Interviewer: A lone tyrosine sits among the charged side chains of this helical site, on a secreted protein from Actinomycetes.

The target is: MTSVGEVKLALEQSCEFLRDAYRSVREAQAALDEAVDLLVEASANHHESLVPAGFVKARERFADELDLIVGSLDLVQRLAVEL

The starting nanobody is: QVQLVETGGGLVQPGGSLRLSCTASGFTVGTAAMNWVRQAPGKGLEWLSGIEPIDDNTYYADSVKGRFTISRDNAKNTLYLQMNSLQPDDTAVYFCAKHDRVGGPDIRSLSEIGYWGQGTQVTVSS

Folding the sequences together gives this model.
């Protein structure tokens, strides 16, 4: 039989996993933003942009993923308090 | 529903200090990109400070850097702005603000703010 205390501990562990996921995705987003900035600078003397279209799409997807992670974290934290 | 309620404004002499509080409900302040913004009489909005979710990274406008400190207390679900060395030019209505999303990289963007408090008046005068 699972106690309320055991459920609260599991929810808190899930929160920490979500915090780690947030940090990882934010780091990837920051690295990609820096790479895009460098490619824009390198494109200054080029006939066309050196920035791959996939990088632009990935930036948009990271933004969506960060929103989902934070929304999930908020829900889990609120549930843990209510128990 | 998201609510933000600012308190702590008032009249203070030049060189004085105030601490503004913003009590949040409907969300957890530690999972949001939170900001302080002010509007001086007859002026536009001026972004002052922001704090990121999760890691508590903080940012400041040059006009307040070194004098103002943003912080939060997740247990009280409250955001703070400690304001030191206040001058008459700091006279304004001060707003607590929450970004609609955390996904954009620019915490300084006023256009991404989705929720505002009612504001609290700070007046710095002799």
């Amino acid at each position: 039989m699972t106690s309320v205390g055991e459920v609260k501990l599991a929810l808190e562990q899930s929160c920490e996993f979500l915090r780690d996921a947030y940090r990882s995705v934010r780091e990837a987003q920051a690295a990609l933003d820096e790479a895009v900035d460098l490619l824009v600078e390198a494109s200054a003397n080029h006939h066309e942009s050196l920035v791959p279209a996939g990088f632009v799409k990935a930036r948009e997807r990271f933004a969506d993923e960060l929103d989902l992670i934070v929304g999930s974290l908020d829900l889990v934290q609120r549930l843990a308090v209510e128990l | 529903q998201v609510q933000l309620v600012e308190t702590g404004g008032g009249l203070v002499q030049p060189g004085g200090s105030l601490r503004l509080s913003c009590t949040a409900s409907g969300f957890t302040v530690g999972t949001a990109a939170m900001n302080w913004v002010r509007q001086a009489p007859g002026k536009g909005l001026e972004w002052l400070s922001g704090i990121e979710p999760i890691d508590d990274n903080t940012y400041y406008a040059d006009s307040v850097k070194g004098r103002f400190t943003i912080s939060r207390d997740n247990a009280k679900n409250t955001l703070y702005l400690q304001m030191n060395s206040l001058q008459p030019d700091d006279t304004a209505v001060y707003f607590c603000a929450k970004h609609d999303r955390v996904g954009g990289p620019d915490i300084r963007s006023l256009s991404e703010i989705g929720y505002w408090g009612q504001g609290t008046q700070v007046t710095v005068s002799s």

How do they meet?

Designer: All structures and binding outcomes here are computed, not measured. With each chain numbered sequentially, the binder's CDR2 loop rests on that tyrosine, Tyr22, and its neighbours Arg19 and Arg23. CDR1 meets target Leu73 and Asp74, while CDR3 settles around target Asp67.

Interviewer: What's the verdict on the first trial, D55E/V102G/G104R?

Designer: Neutral, with predicted binding about unchanged. In CDR2, Glu55 keeps the salt bridge to target Arg23. In CDR3, Gly102 loses valine's packing against target Leu66 and Val70, and Arg104 approaches the target's like-charged Arg26. New contacts, including a salt bridge from binder Arg108 to target Asp37, may compensate. The start remains the incumbent, our best so far.

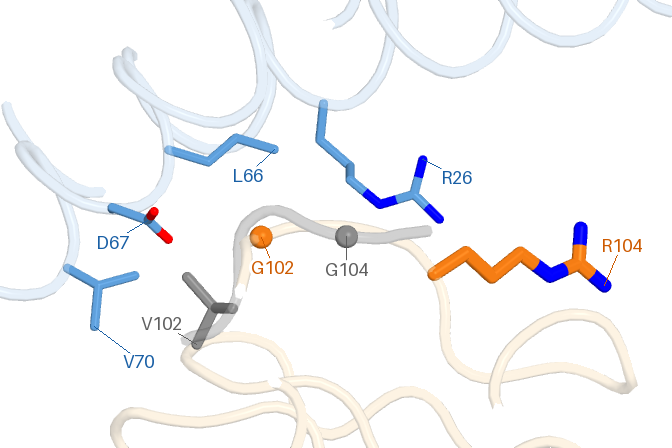
V102G/G104R near target Arg26, Leu66, Asp67 and Val70, with old side chains gray, new ones orange and target residues blue. Only one of the repeated predictions is pictured each time, with dashes for its possible hydrogen bonds; a bond that most other predictions lack is treated as absent in the text.

Interviewer: Were the binder to carry V102P/G103L/G104N, how would it fare?

Designer: Likely worse than the incumbent, whose backbone at 102 and 103 hydrogen-bonds to target Arg26, Gln29 and Asp67. No reliable pose emerges, but proline lacks a backbone NH, and replacing two glycines may restrict the loop's shape.

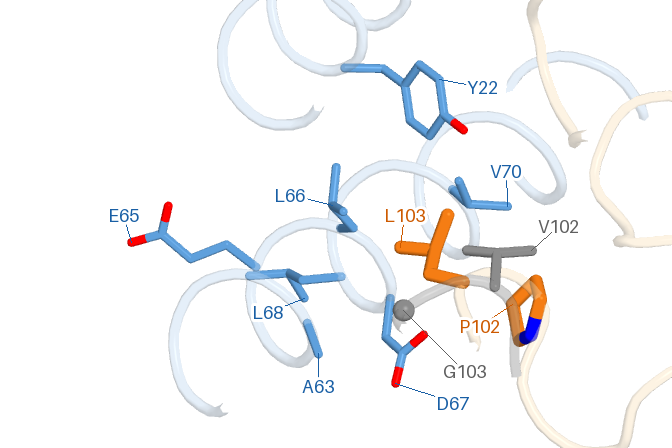
V102P/G103L near target Leu66, Asp67 and Val70.

Interviewer: Should T31A/V102R go into affinity maturation?

Designer: No; it's predicted to undermine binding. The binder's placement is uncertain. Alanine may lose Thr31's packing on target Leu73, while arginine brings a long, charged side chain to a hydrophobic patch.

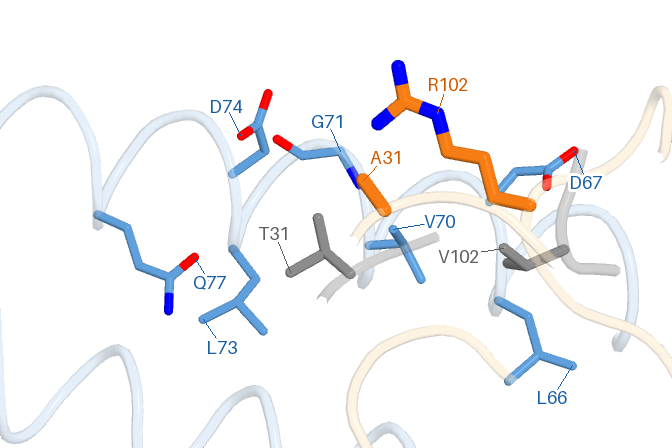
T31A/V102R near target Leu66, Val70 and Leu73.

Interviewer: What's the verdict on R101F?

Designer: Neutral in the prediction, so the incumbent stays. This CDR3 residue gives up salt bridges to target Asp64 and Asp67 but still lies against Asp67. The charge looks dispensable, though new contacts elsewhere may offset its loss.

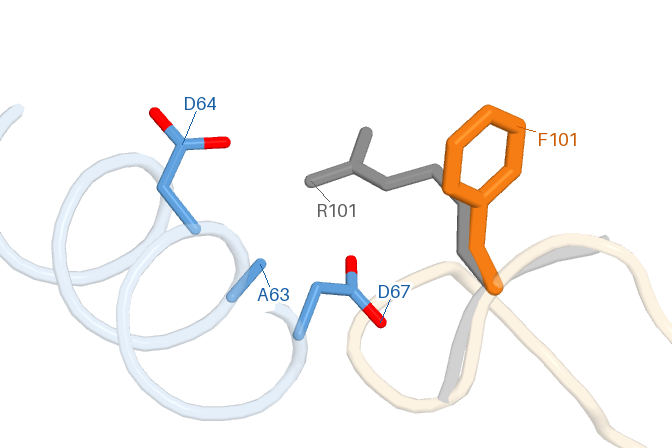
R101F near target Ala63, Asp64 and Asp67.

Interviewer: How would the binder fare with T28Y?

Designer: Likely better, and it becomes the incumbent. In CDR1, Tyr28 trades threonine's hydrogen bonds to target Asp74 for packing against it. Binder Thr31 now hydrogen-bonds to that aspartate, and binder Val102 adds contact with target Asp67, so the benefit may be partly indirect.

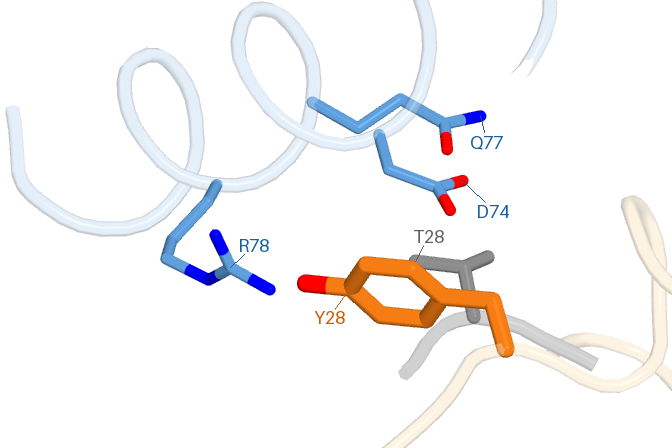
T28Y near target Asp74, Gln77 and Arg78.

Interviewer: Should Y28T/G30D/I54V go forward?

Designer: Yes; modelled binding improves, making this the incumbent. Restored Thr28 hydrogen-bonds to target Asp74 and Gln77 and leans on Arg78. Binder Asp30 also bonds to Gln77, where glycine had no steady contact. Val54 keeps isoleucine's packing on target Arg19 and Tyr22 and touches Arg23. The richer polar network may help, but no edit is isolated.

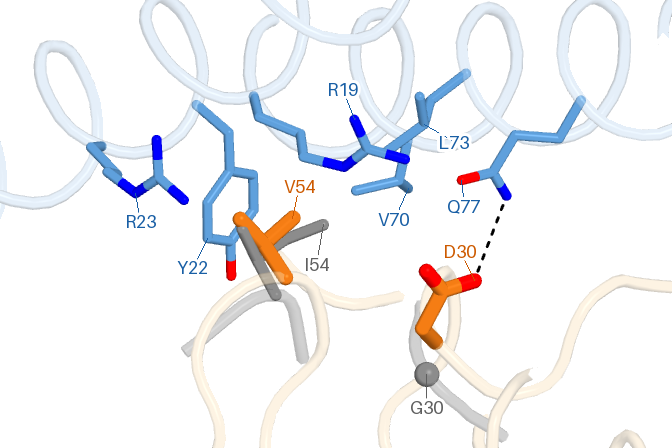
G30D/I54V near target Arg19, Tyr22, Arg23 and Gln77.

Interviewer: What's the verdict on T28R/V54F/V102D?

Designer: Unfavourable, with far weaker predicted binding and no dependable pose. Binder Asp102 would put a negative charge beside target Asp67, Arg28 might repel target Arg78, and Phe54 may be too bulky. Any could contribute.

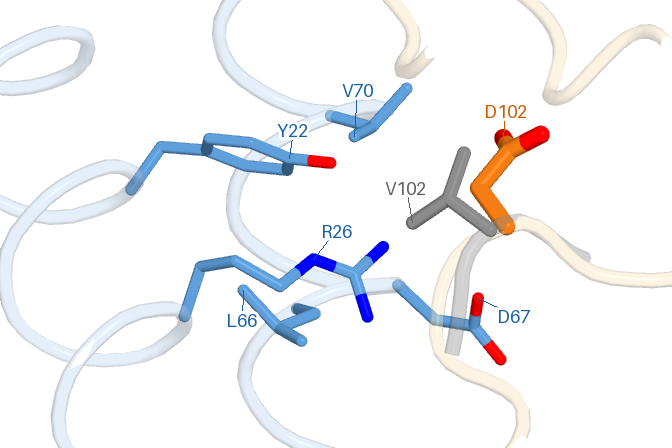
V102D near target Leu66, Asp67 and Val70.

Interviewer: Were the binder to carry D56G/G104P, how would it compare?

Designer: Likely better, and both edits join the incumbent. Position 56 in CDR2 has no steady target contact before or after. Pro104 only grazes target Ala63, where glycine made no lasting contact, and binder Gly103 gains a backbone hydrogen bond to target Arg26. Proline may steady the loop, though the contacts explain little.

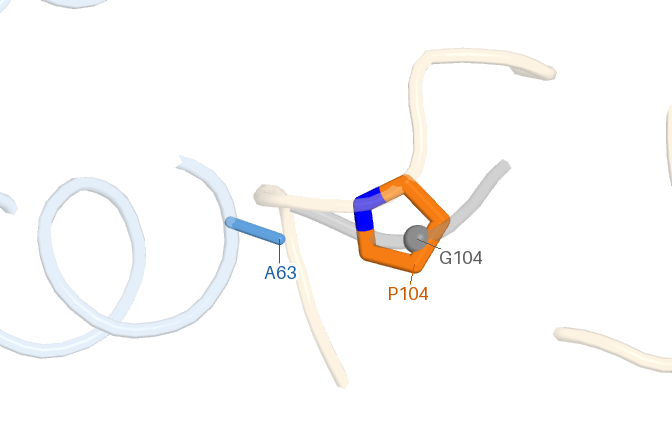
G104P near target Ala63.

Interviewer: Should F27H/T31M/V102I go into maturation?

Designer: No; it's expected to weaken binding greatly. Met31 adds contact with target Val70, but His27 loses phenylalanine's light touch on target Asp74 and Arg78, and neighbouring Thr28 sheds much of its network. Ile102 loses packing on target Leu66 and the backbone bond to Arg26. Both loops seem disturbed.

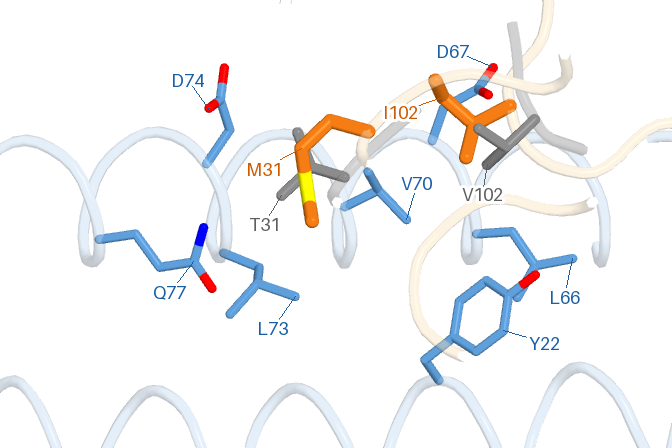
T31M/V102I near target Leu66, Asp67, Val70 and Leu73.

Interviewer: And the verdict on V54W?

Designer: Unfavourable: computed binding is far weaker. Valine fits against target Arg19 and Tyr22, whereas the tryptophan variant can't be placed with confidence. Its double ring probably needs more room than the site offers.

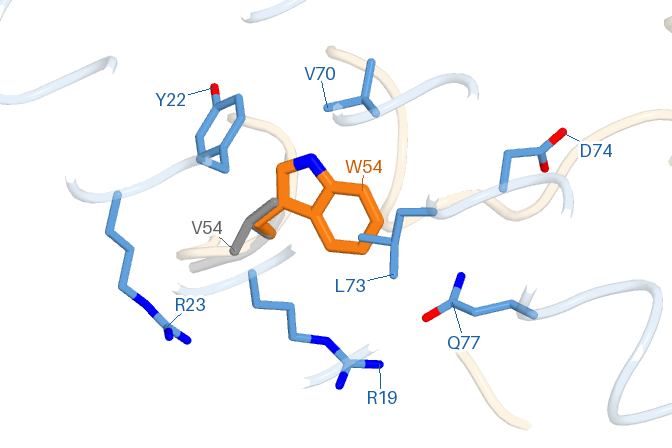
V54W laid onto the earlier design's pose, near target Arg19, Tyr22 and Arg23.

Interviewer: How would V54Q fare?

Designer: Likely far worse than the incumbent, again without a trustworthy pose. Glutamine is much slimmer than tryptophan, but longer and more polar than valine. That suggests the surface by target Tyr22 favours something both compact and hydrophobic.

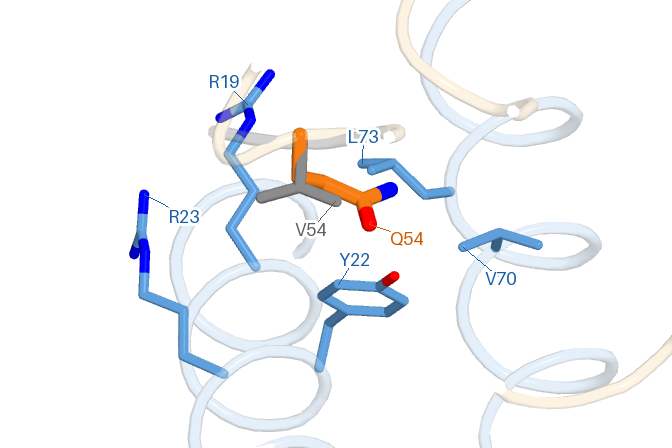
V54Q laid onto the earlier design's pose, near target Arg19, Tyr22 and Leu73.

Interviewer: Should D55E/R101P/V102T be taken forward?

Designer: No; predicted binding falls sharply. Glu55 still pairs with target Arg23, but Pro101 loses arginine's salt bridges and only brushes target Asp67. Thr102 loses valine's hydrophobic packing, and CDR3's backbone bonds to target Arg26 and Gln29 disappear. Since phenylalanine is tolerated at 101, loop distortion seems likelier to blame than lost charge.

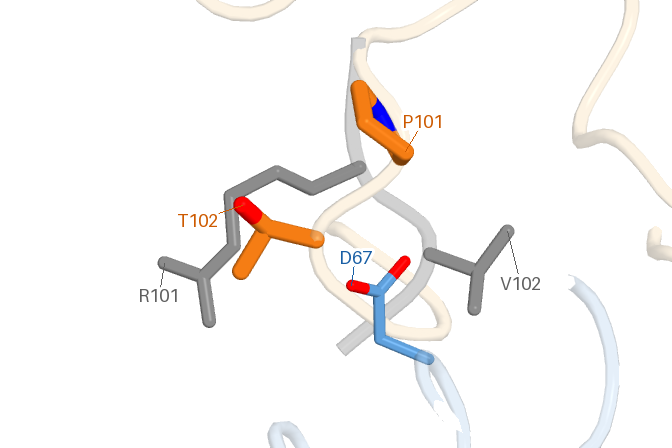
R101P/V102T near target Asp67, with the old binder laid onto the new pose.

Interviewer: What's the verdict on P53Y/D55E?

Designer: Unfavourable, with much weaker binding predicted and no settled pose. The incumbent's Pro53 sits against target Tyr22, and a larger ring may crowd it or reshape CDR2. Glu55 keeps its salt bridge in other trials, so suspicion falls on Tyr53, without proof.

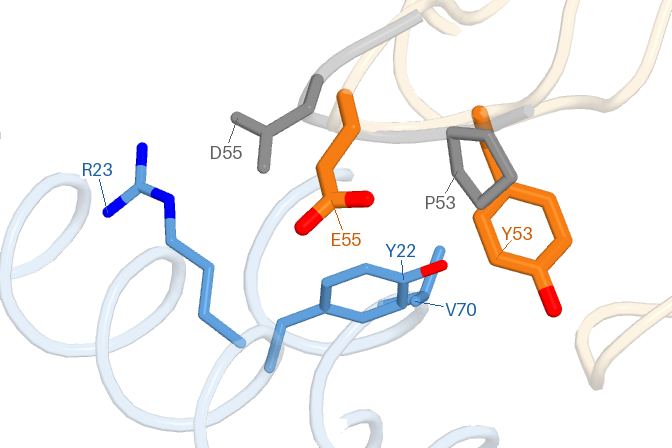
P53Y/D55E near target Tyr22, Arg23 and Val70.

Interviewer: Were the binder to carry D55L, how would it do?

Designer: Likely worse than the incumbent. Leucine lies against target Tyr22, Arg23 and Arg26 but cannot form aspartate's salt bridge to Arg23. CDR3 also loses its backbone bonds to Arg26, which now pairs with binder Glu52. The extra packing apparently doesn't cover those losses.

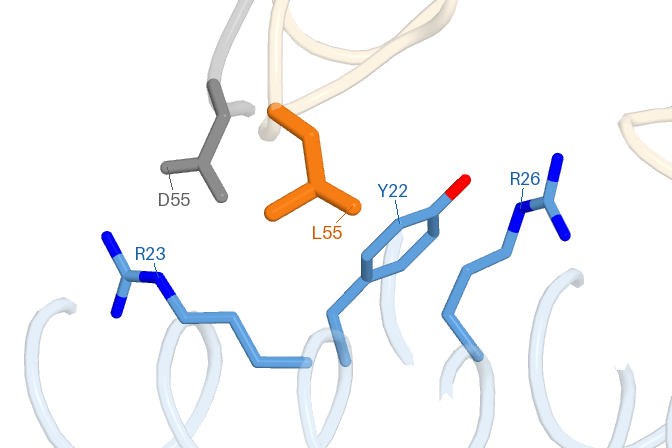
D55L near target Tyr22, Arg23 and Arg26.

Interviewer: Does F27Q belong in the maturation round?

Designer: No; it's predicted to reduce binding. In CDR1, glutamine rests against target Asp74, whereas phenylalanine only skims Asp74 and Arg78. The contacts don't explain the decline; perhaps phenylalanine supports the loop from within.

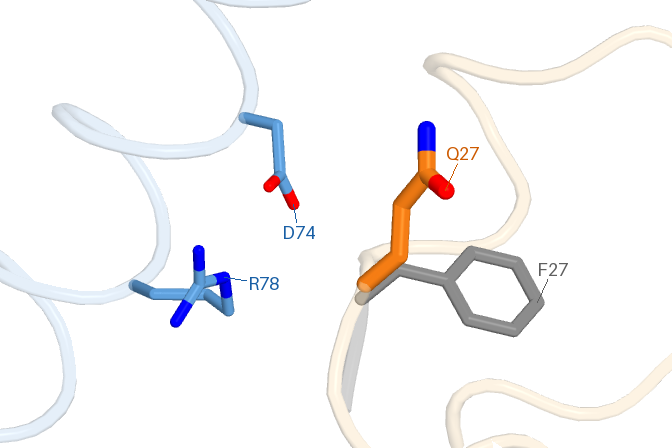
F27Q near target Asp74 and Arg78.

Interviewer: What's the verdict on T28N/V54Y?

Designer: Unfavourable: modelled binding is far weaker, and the pose is unresolved. Asn28 may disrupt threonine's bonds to target Asp74 and Gln77, while Tyr54 fits the pattern of large rings faring poorly there. This trial can't separate them.

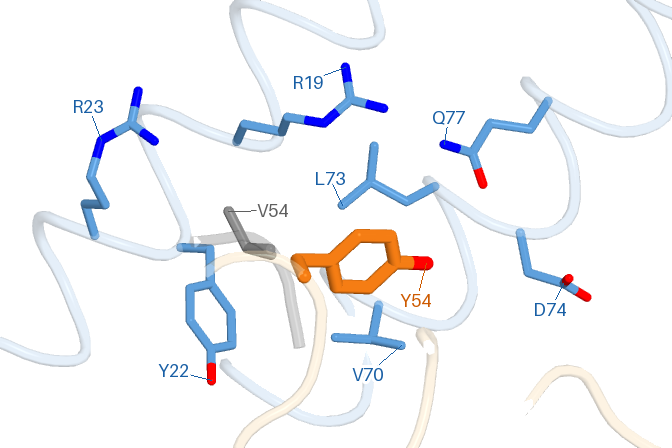
V54Y near target Arg19, Tyr22 and Arg23.

Interviewer: Which design comes out best overall?

Designer: The incumbent carrying G30D/I54V/D56G/G104P, with threonine back at 28. It's predicted to bind far better than the start, and its interface is modelled with confidence.

Its sequence is: QVQLVETGGGLVQPGGSLRLSCTASGFTVDTAAMNWVRQAPGKGLEWLSGIEPVDGNTYYADSVKGRFTISRDNAKNTLYLQMNSLQPDDTAVYFCAKHDRVGPPDIRSLSEIGYWGQGTQVTVSS

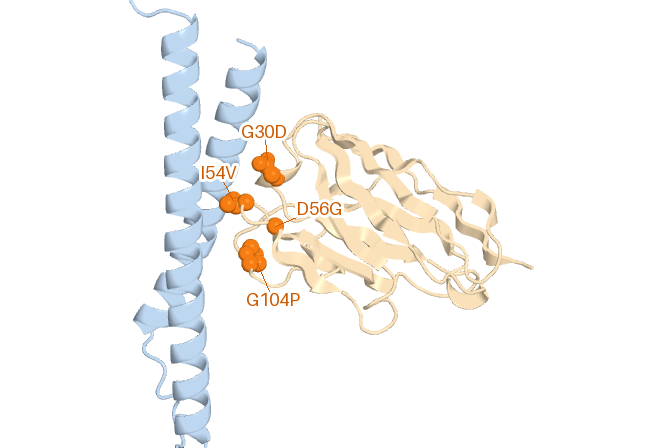
The whole final complex, with the target pale blue, the binder pale orange and side chains that differ from the start as orange spheres.

Interviewer: So what does this target want from a binder?

Designer: In CDR1, the predictions favour short polar side chains, Thr28 and Asp30, hydrogen-bonding around target Asp74 and Gln77, although tyrosine also serves at 28. Binder Thr31 covers target Leu73, and Phe27 is preferred to glutamine despite its scant contact.

In CDR2, they favour compact, nonpolar Pro53 and Val54 against target Tyr22, with an acid at 55 facing target Arg23. Large rings or glutamine at 54, and leucine at 55, are best avoided.

In CDR3, they favour a backbone at 102 and 103 that can hydrogen-bond to target Arg26, Gln29 and Asp67, possibly helped by binder Pro104. The charge at 101 looks optional. Val102 suits target Leu66 and Val70: glycine there breaks even in one combination, while every other replacement fares worse, always alongside other edits. The predictions argue most against crowding the target's tyrosine or disturbing that CDR3 backbone.